Student: How does a small protein hold a surface that is crowded with positive charge, yet also exposes aromatic rings and stretches of backbone that want hydrogen bonds? Acids should suit the lysines and arginines, but the rings want apolar partners, and the two needs sit side by side. The target is the protein component of ribonuclease P from Thermacetogenium phaeum, and the binder is a 74-residue minibinder.
Target sequence: MLRKELRLRKNADFKNVYENGRSVAGRYVSIYYIKRGDQKGTRIGIVAGKKVGGAVTRNRVKRVLREILSHYQDLLCEEHDIVVVARKRLLTAEFHKISADVGNILKGCGLLKGM
Starting binder: MSREAKQLIKQAARRIRRLVRRSGGFTSEVQDEIHAAFQEVFAFMGDDEGFIDFFADEMDDVFDEFFDRQDDEQ

Backbone model:
Amino acid sequence: MLRKELRLRKNADFKNVYENGRSVAGRYVSIYYIKRGDQKGTRIGIVAGKKVGGAVTRNRVKRVLREILSHYQDLLCEEHDIVVVARKRLLTAEFHKISADVGNILKGCGLLKGM
Amino acid sequence: MSREAKQLIKQAARRIRRLVRRSGGFTSEVQDEIHAAFQEVFAFMGDDEGFIDFFADEMDDVFDEFFDRQDDEQ
């Protein structure tokens, strides 16, 4: 599971990523990211809007994304804030397709070490 | 979140949708418009937490239209 110290928590930090970072659209998620340049570890926030469903559904979706992101947490380039946003389309997708979508975006953005 | 902030976000999503439609993708120009939209909204709203979820919902429609157009063009 995604380690708690790697989780983006403060509203101001989400605001910074949205306002000043870059965005990439995927079929099942969208990813926003910014390099802080502060020589500290990368942090990850997960967002599921109200169109995804009620509270139970949104929590389930966030858990799925935390599971996927836990496989990448040691591979991520440092010094970034990353926000992963669930799309409504995720609700009907198989786990491996969601995972591939996340991985493809992270790789394409240069957010994975040595890639 | 106020009605005015919601309207600003919806207007921004419409502008972004038109730009994506014309350019055929999420180009650097689209990125600049997303930045401008967030800066405008945040200058108006301050630290209201509701924007995170609401913007995600509005942008989901933009993404759906983009992927539907790609599927139609295949």
């Amino acid at each position: 599971m995604l380690r708690k110290e790697l989780r983006l928590r403060k509203n101001a930090d989400f605001k910074n990523v949205y306002e000043n970072g870059r965005s990439v659209a995927g079929r099942y998620v969208s990813i926003y990211y910014i390099k802080r340049g502060d020589q500290k570890g990368t942090r990850i926030g997960i967002v599921a809007g109200k169109k995804v469903g009620g509270a139970v559904t949104r929590n389930r979706v966030k858990r799925v994304l935390r599971e996927i992101l836990s496989h990448y947490q040691d591979l991520l380039c440092e010094e970034h804030d990353i926000v992963v946003v669930a799309r409504k389309r995720l609700l009907t997708a198989e786990f491996h397709k969601i995972s591939a979508d996340v991985g493809n975006i992270l790789k394409g953005c240069g957010l994975l070490k040595g890639m | 979140m106020s009605r005015e902030a919601k309207q600003l976000i919806k207007q921004a999503a419409r502008r972004i949708r038109r730009l994506v439609r014309r350019s055929g993708g999420f180009t650097s120009e689209v990125q600049d418009e997303i930045h401008a939209a967030f800066q405008e909204v945040f200058a108006f709203m301050g630290d209201d937490e509701g924007f995170i979820d609401f913007f995600a919902d509005e942008m989901d429609d933009v993404f759906d239209e983009f992927f539907d157009r790609q599927d139609d063009e295949q």

Tutor: Keep one limit in mind: every verdict on binding here is read from predicted structures, and nothing has been measured. The target offers a helix carrying N11, F14, K15, Y18 and E19, a turn at G21, strand residues such as R22, S23 and A25, and basic residues at K50, K51, R87 and R89. The binder meets them with its second and third helices and the loops beside them. All swaps are in the binder. A swap joins the template only if its variant is predicted to bind better; otherwise the template stays as it is.

Student: Start with F38->Y, F51->N and D64->E together. F38 is on helix 2, the other two on helix 3.

Tutor: This variant is computed to be unfavorable, so the template stays. In the template, F38 lies against the target's Y18 and E19, F51 against its K15 and Y18, and D64 forms salt bridges with its R87 and R89. The model settles on no trustworthy arrangement for the new side chains, so there are no new contacts to compare. F51->N probably hurts by putting a polar group where a ring met the target's Y18, but the three swaps can't be separated.

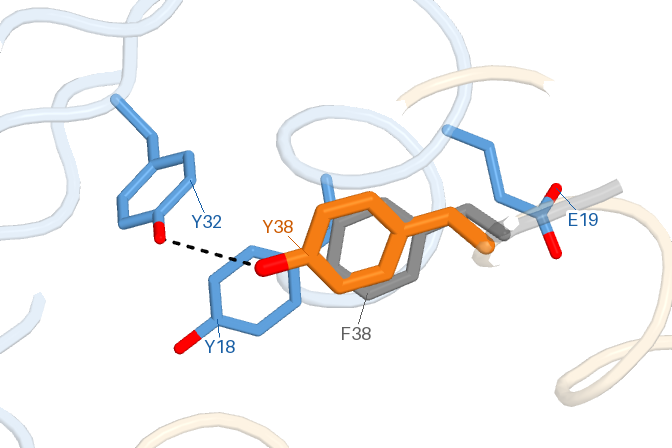
Binder F38->Y near target Y18, E19 and Y32, with the old side chain in gray, the new one in orange and the target in blue. Throughout, dashed lines are the polar contacts of just the one model drawn; only those that persist from model to model count as bonds in the text.

Student: Next, I34->L on helix 2 with I52->Q and A56->Y on helix 3.

Tutor: The modelled interaction gets weaker, and none of the three is kept. I52 is the substantial contact, nestled among the target's N11, F14, Y18 and V47. I34 only grazes target S23, and A56 lightly meets target V47 and V85. Again the prediction gives no reliable placement for the replacements. A likely contributor is I52->Q, which brings a polar amide into a mostly apolar pocket.

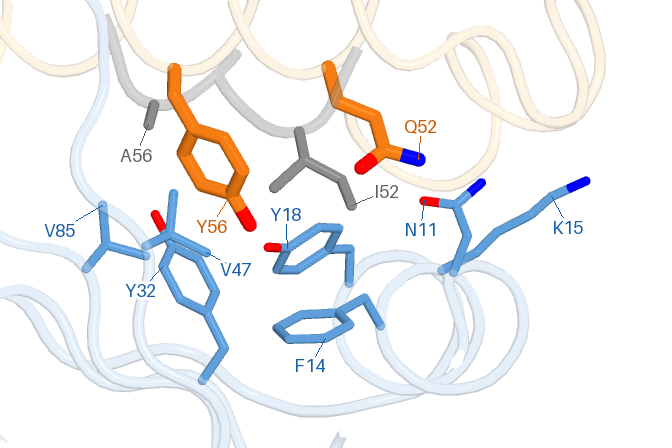
Binder I52->Q and A56->Y, with target N11, F14, K15, Y18, Y32, V47 and V85.

Student: What about Q31->L, D47->Q, A56->W and D57->Q?

Tutor: That combination is computed to be unfavorable, and the template is unchanged. Q31, on helix 2, hydrogen-bonds to both the side chain and the backbone of target S23. D57, on helix 3, touches the target's G49, K50 and K51, and its side chain hydrogen-bonds to the backbone of both lysines. D47 and A56 make only slight contact. No dependable pose emerges for the variant. Leucine cannot hydrogen-bond through its side chain, which may be part of the cost at 31.

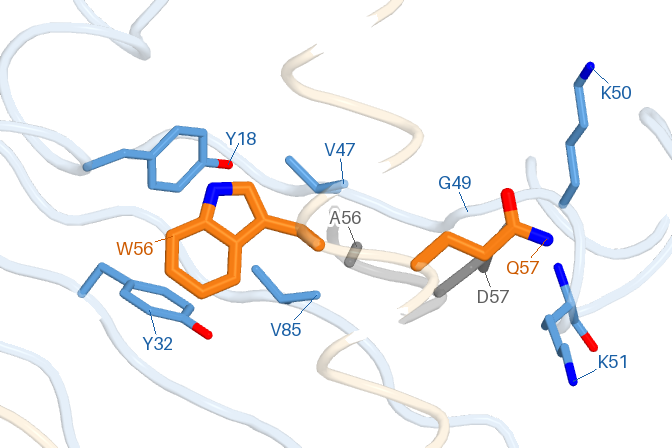
Binder D57->Q and A56->W, with target Y18, Y32, V47, G49, K50, K51 and V85.

Student: Now D57->Q again, this time with H35->Q on helix 2 and D68->E in the loop after helix 3.

Tutor: Weaker again, by the prediction, so all three are dropped. H35 hydrogen-bonds to the backbone of target G21 and rests on target N20 and G21, while D68 pairs with target R89. The new contacts can't be read with confidence. D57->Q removes a negative charge beside two target lysines, a plausible loss, though its partners may share the blame.

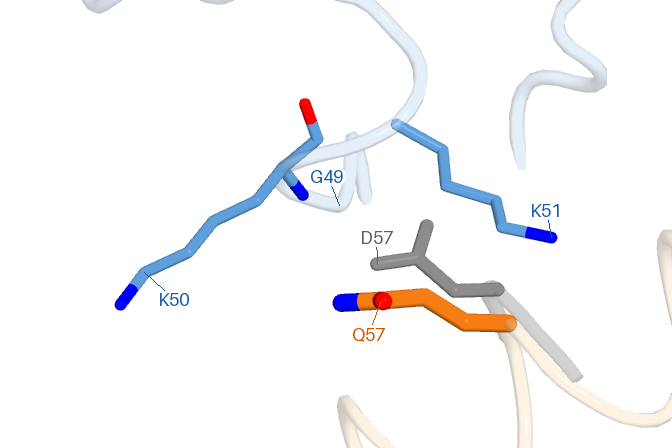
Binder D57->Q beside target G49, K50 and K51.

Student: Try F38->M, I52->L and D61->E.

Tutor: The computed binding is essentially level with the template, so nothing is carried forward. M38 still meets the target's Y18 and E19. L52 keeps target F14, Y18 and V47 but gives up N11. E61 holds the salt bridge that D61 makes with target K51. Each swap preserves the character of its side chain, apolar for apolar and acid for acid, which probably explains the small effect.

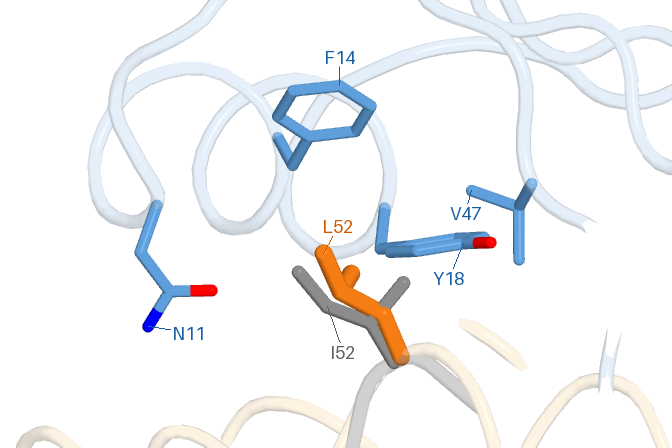
Binder I52->L, with target N11, F14, Y18 and V47.

Student: And I52->L with F67->K, both on helix 3?

Tutor: This pair is computed to be favorable, and both swaps enter the template. L52 now touches the target's F14 and Y18, without N11 or V47. K67 stays against target G26 and R27 but leaves A25 and R87. Elsewhere, H35 reaches target E19, F38 reaches target Y32 and M45 reaches target N11, while Q31 loses its contacts with target S23. The contacts don't clearly explain the gain: a lysine near target R27 is no obvious match, and neither swap can claim the credit alone.

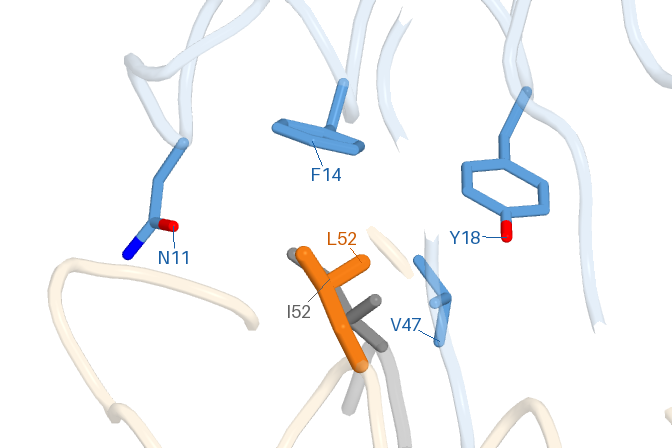
Binder I52->L at its new setting, with target N11, F14, Y18 and V47.

Student: From that template, take Q39->R and F42->N on helix 2, D60->N on helix 3, and D71->E near the C-terminal end.

Tutor: The modelled interaction gets stronger, and all four are kept. R39 adds a hydrogen bond to the backbone of target E19. N42 gives up F42's contact with target Y18 but hydrogen-bonds to target K15 and E19. N60 trades a salt bridge with target R87 for hydrogen bonds to target S30 and the backbone of A86. E71 gains salt bridges with target R27 and R89, where D71 had no lasting partner. Added polar and charged pairing is a reasonable explanation, but which swap matters most is unknown.

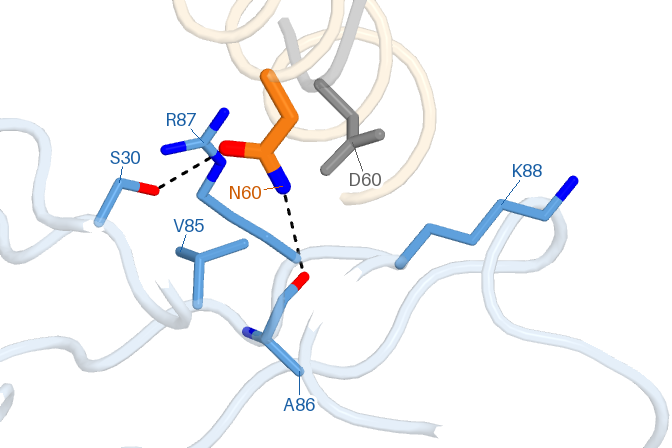
Binder D60->N, with target S30, V85, A86, R87 and K88.

Student: Now R39->N, E49->K, F51->M and E71->S. E49 is in the loop between helices 2 and 3.

Tutor: This one is computed to be strongly unfavorable, and the template stands. N39 still touches target E19 but loses the hydrogen bond to its backbone. K49 keeps target N11 without E49's hydrogen bond to it, and leaves target K15. M51 has no steady contact, whereas F51 met target K15. S71 loses both salt bridges, with target R27 and R89. Serine carries no charge to offer those arginines, which likely contributes, but four changes at once hide the individual costs.

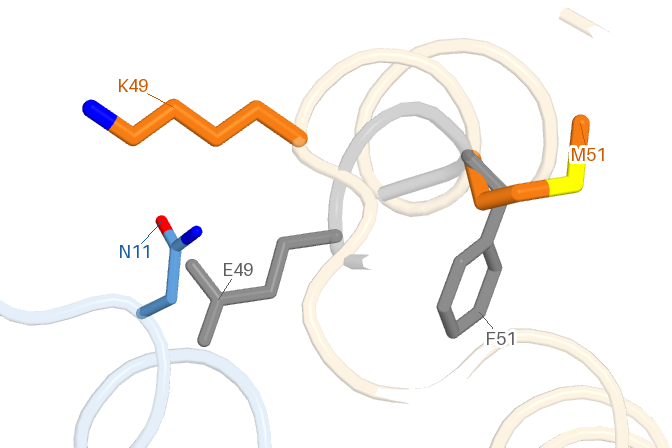
Binder E49->K and F51->M near target N11, with the old binder laid onto the new pose.

Student: What do I34->L, N42->L and G46->N do? G46 is in the same loop as E49.

Tutor: Binding is predicted to be much weaker, so none is kept. L42 still lies on target K15 and now on E19, but N42's hydrogen bonds to both are gone. N46 gains a hydrogen bond from its own backbone to target K15, and L34 merely skims target S23. Meanwhile E49 loses all its contacts with target N11 and K15. Leucine's inability to hydrogen-bond at 42 is one likely factor, and the group doesn't isolate it.

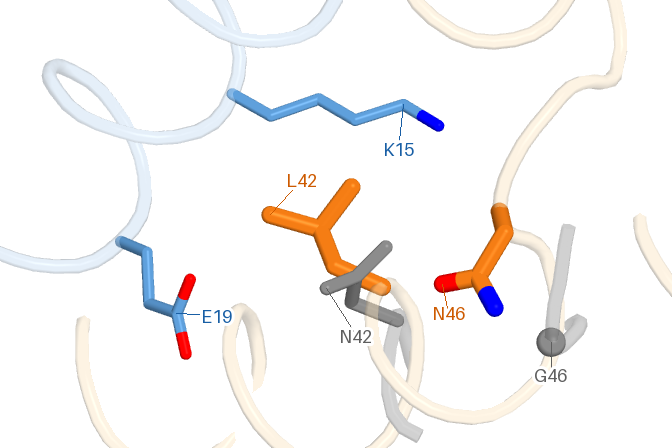
Binder N42->L and G46->N, with target K15 and E19.

Student: Consider Q31->K, F38->H, D48->E and E49->Q.

Tutor: A large loss is computed, and the template doesn't move. Q31 hydrogen-bonds to target R22 and to the backbone of target S23; F38 covers target K15, Y18 and E19; E49 hydrogen-bonds to target N11. D48 has only passing contact with target K15. The variant yields no pose worth reading in detail. Q31->K may add repulsion, since it sets a positive charge near target R22, but that is only one of four candidates.

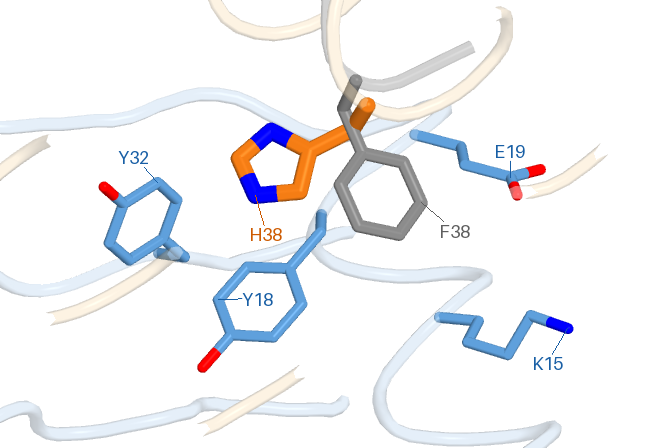
Binder F38->H, with target K15, Y18, E19 and Y32.

Student: And F38->E, D64->E and K67->G?

Tutor: Strongly unfavorable, according to the predictions, and all three are discarded. F38 is again on target K15, Y18 and E19, D64 pairs with target R87, and K67 is only lightly engaged. Where the new residues would sit remains unclear. F38->E exchanges an apolar ring for a charge, a probable problem against target Y18 and E19, though the other two swaps could also contribute.

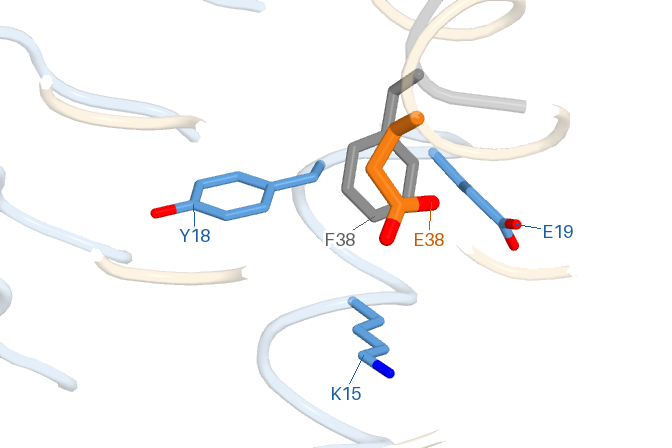
Binder F38->E, with target K15, Y18 and E19.

Student: Suppose H35->N is paired with F38->M on helix 2.

Tutor: The modelled interaction gets weaker, and the pair is not adopted. H35 hydrogen-bonds to target S23 and to the backbone of target Y18 and G21. N35 drops S23 but bonds to the backbone of Y18, E19 and G21, and touches E19. M38 keeps target Y18 and E19 but loses K15. Around them, R39 gains a hydrogen bond to target N20, while E49 loses its hydrogen bond to target N11. From this variant alone, the fault can't be assigned to either swap.

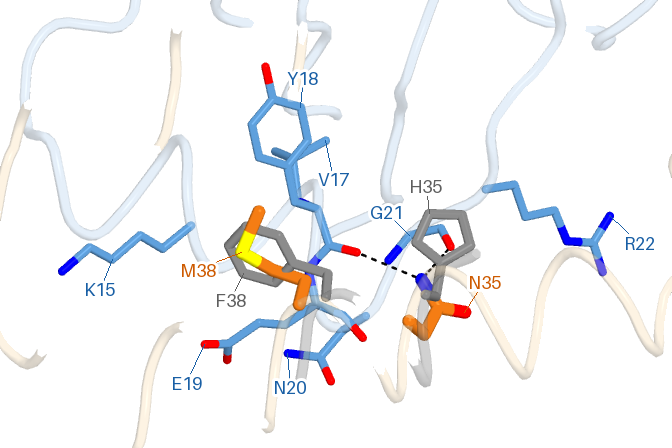
Binder H35->N and F38->M, with target K15, V17, Y18, E19, N20, G21 and R22.

Student: Then take H35->N by itself, leaving F38 in place.

Tutor: Alone, it is computed to be favorable, and N35 joins the template. It makes the same three backbone hydrogen bonds, to target Y18, E19 and G21. Q31 gains hydrogen bonds to target S23 and the backbone of G21, and R39 gains a salt bridge with target E19, while E71 loses its link to target R89. The comparison is instructive: F38->M is the only difference from the previous variant, so in this setting it accounts for the predicted loss. The shorter amide probably suits this stretch of exposed backbone.

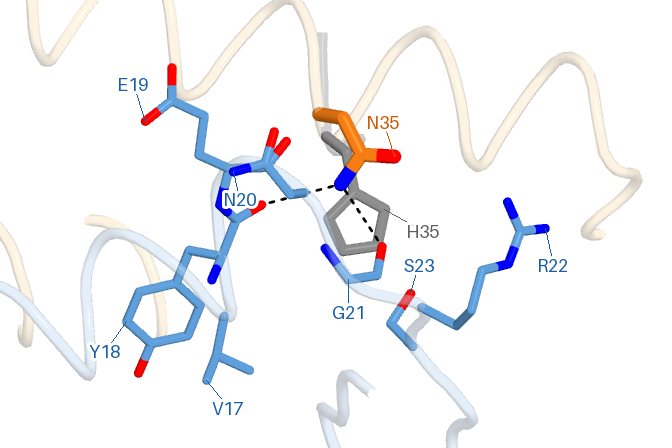
Binder H35->N, with target V17, Y18, E19, N20, G21, R22 and S23.

Student: With N35 in place, what about I34->M, E49->A and K67->I?

Tutor: This trio is computed to be favorable, so all three enter the template. M34 lightly meets target S23 and Y32. A49 keeps contact with target N11 but gives up E49's hydrogen bond to it and the salt bridge with target K15. I67 settles on target A25, where K67 had only loose contacts. The backbone of G46 also gains a hydrogen bond to target K15. An apolar side chain is a sensible partner for A25, yet K67 itself arrived in an improved pair, so the chemistry at 67 isn't settled. Nor do the contacts explain why losing E49's salt bridge is tolerated.

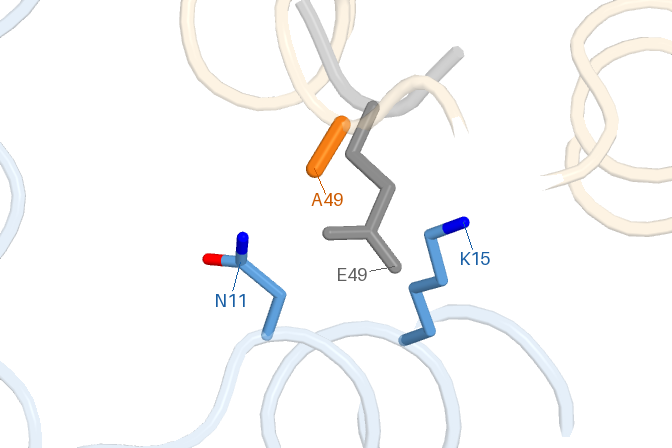
Binder E49->A, with target N11 and K15.

Student: Now Q31->W and R39->Q on helix 2, plus F63->W on helix 3.

Tutor: The prediction is a large loss, and the template is retained. W31 keeps target R22 and the hydrogen bond to the backbone of S23, but loses those to S23's side chain and G21's backbone. Q39 still touches target E19 without its hydrogen bond or salt bridge. W63 stays on target A25 but leaves S30, and D68 loses its salt bridge with target R87. A neutral glutamine cannot replace arginine's charge pairing with E19, a likely part of the loss; the wider rings may cost something too.

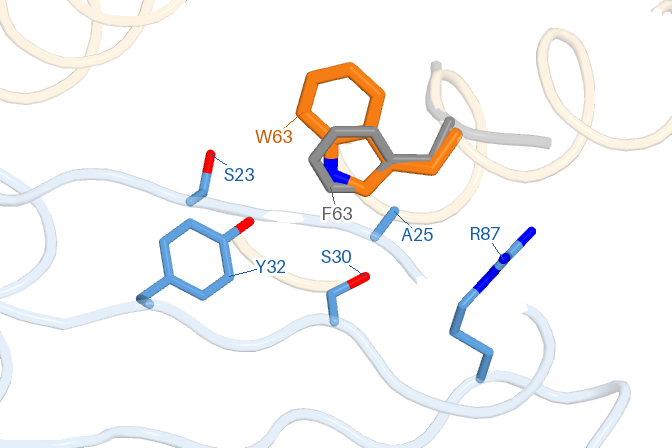
Binder F63->W, with target S23, A25, S30, Y32 and R87.

Student: What happens with S23->A on helix 1? I mean the binder's own S23, not the target's.

Tutor: Computed binding is practically unchanged, and the template keeps its serine. Neither serine nor alanine at this position has steady contact with the target. A small swap away from the interface would be expected to matter little.

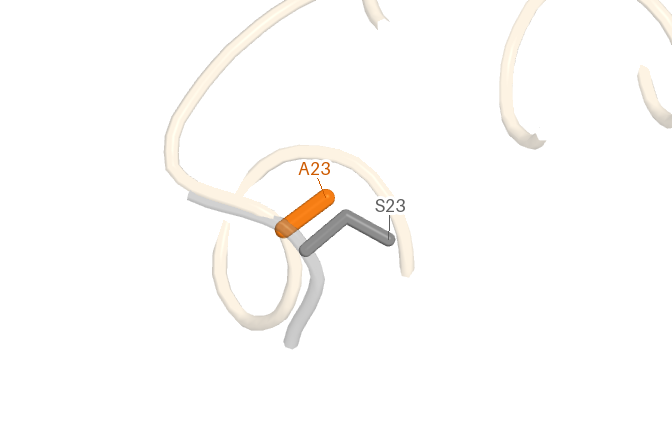
Binder S23->A, with no target residue close enough to be drawn.

Student: Try F38->M once more, now with D61->E and D68->G.

Tutor: The variant is computed to be unfavorable, and its swaps are left out. M38 keeps target Y18 and E19 but again loses K15. E61 preserves both the contact and the salt bridge with target K51. G68 loses D68's salt bridge with target R87, and R39's salt bridge with target E19 disappears too, although N42 gains a hydrogen bond to E19. Glycine has no charged side chain to answer R87, so both 38 and 68 are plausible sources of the loss.

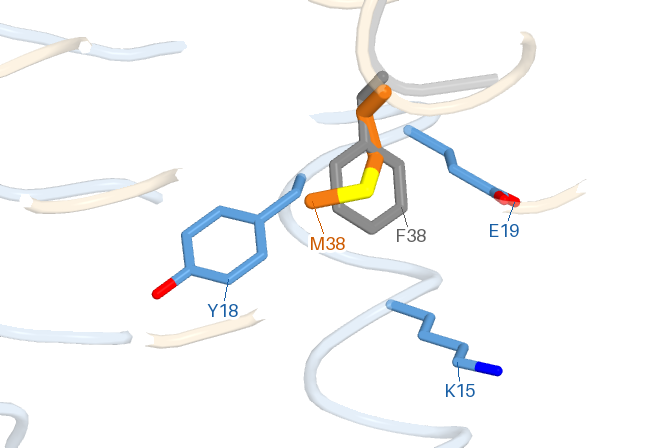
Binder F38->M, with target K15, Y18 and E19.

Student: And D57->N with D64->Q, both on helix 3?

Tutor: The modelled interaction gets much weaker, and neither swap is taken. N57 still touches target G49 but leaves K51 and loses D57's hydrogen bonds to the backbone of K50 and K51. Q64 replaces a salt bridge to target R87 with a hydrogen bond. D68 also loses its salt bridge with R87, and Q31 its bond to the backbone of G21. New contacts, D32 with target R22 and A56 with target Y18, don't make up for this. Removing two negative charges from a basic surface is a likely reason, with the share of each unknown.

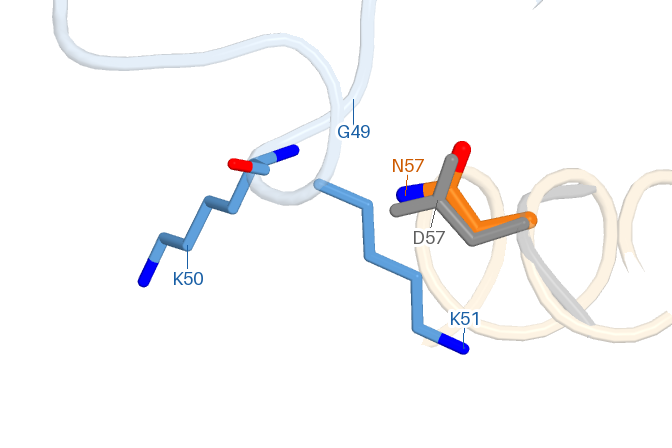
Binder D57->N, with target G49, K50 and K51.

Student: What about S28->E on helix 2 with D61->E on helix 3?

Tutor: There is no meaningful change in computed binding, so the template stays. E28 forms a salt bridge with target R22, where S28 had no steady contact, and E61 keeps D61's contacts with target K51. The contacts don't show why the extra salt bridge brings no gain. A new charge pair is evidently no guarantee of stronger predicted binding.

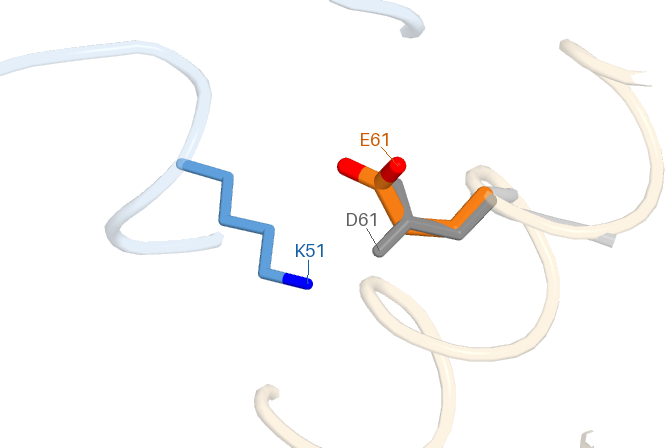
Binder D61->E, with target K51.

Student: Which design leads, then, and how does it compare with the start?

Tutor: The best is the template formed when I34->M, E49->A and K67->I came in. Its predicted binding is far stronger than the start's, with a confidently modelled interface. Relative to the start it carries I34->M, H35->N, Q39->R, F42->N, E49->A, I52->L, D60->N, F67->I and D71->E.
Final binder: MSREAKQLIKQAARRIRRLVRRSGGFTSEVQDEMNAAFREVNAFMGDDAGFLDFFADEMNDVFDEFIDRQEDEQ

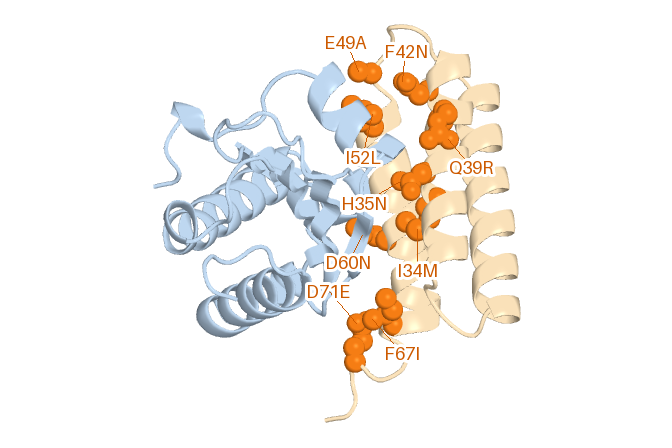
The whole final complex, with the target in pale blue, the binder in pale orange and the side chains that differ from the start as orange spheres.

Student: So what does this target want from a binder?

Tutor: On helix 2, the predictions favor polar side chains that reach the target's exposed backbone, set around one apolar ring. N35 has the clearest support, because it helps alone. F38 should stay phenylalanine: M is costly beside N35, though it passed in one early, level variant, and Y, H and E appear only in losing groups. Q31 also seems worth keeping, since L, K and W all fall in losing groups. R39 suits the target's E19, and N42 can hydrogen-bond to K15; reversing either coincides with large losses.

On helix 3, the predictions favor acids facing the basic residues. Keep D57 near K50 and K51, and D64 near R87: their amide replacements occur only in weaker variants, as does D64->E. Position 61 accepts D or E opposite K51. Past the helix, D68 and E71 supply negative charge for R87 and R89, though their separate worth isn't isolated. Between the acids, apolar residues serve best at 52 and 63, facing K15 and Y18, and A25 and S30. A56 is best left small, as Y and W there appear only in losing groups.

What to avoid is stripping acids from the basic side, placing polar groups in the apolar pocket, or assuming that every added salt bridge helps. Position 49 is a useful warning: K and Q there sit in losing groups, yet A sits in a winning one, so an acid isn't essential. Most of these lessons come from swaps made together, so treat them as predicted preferences to test one at a time.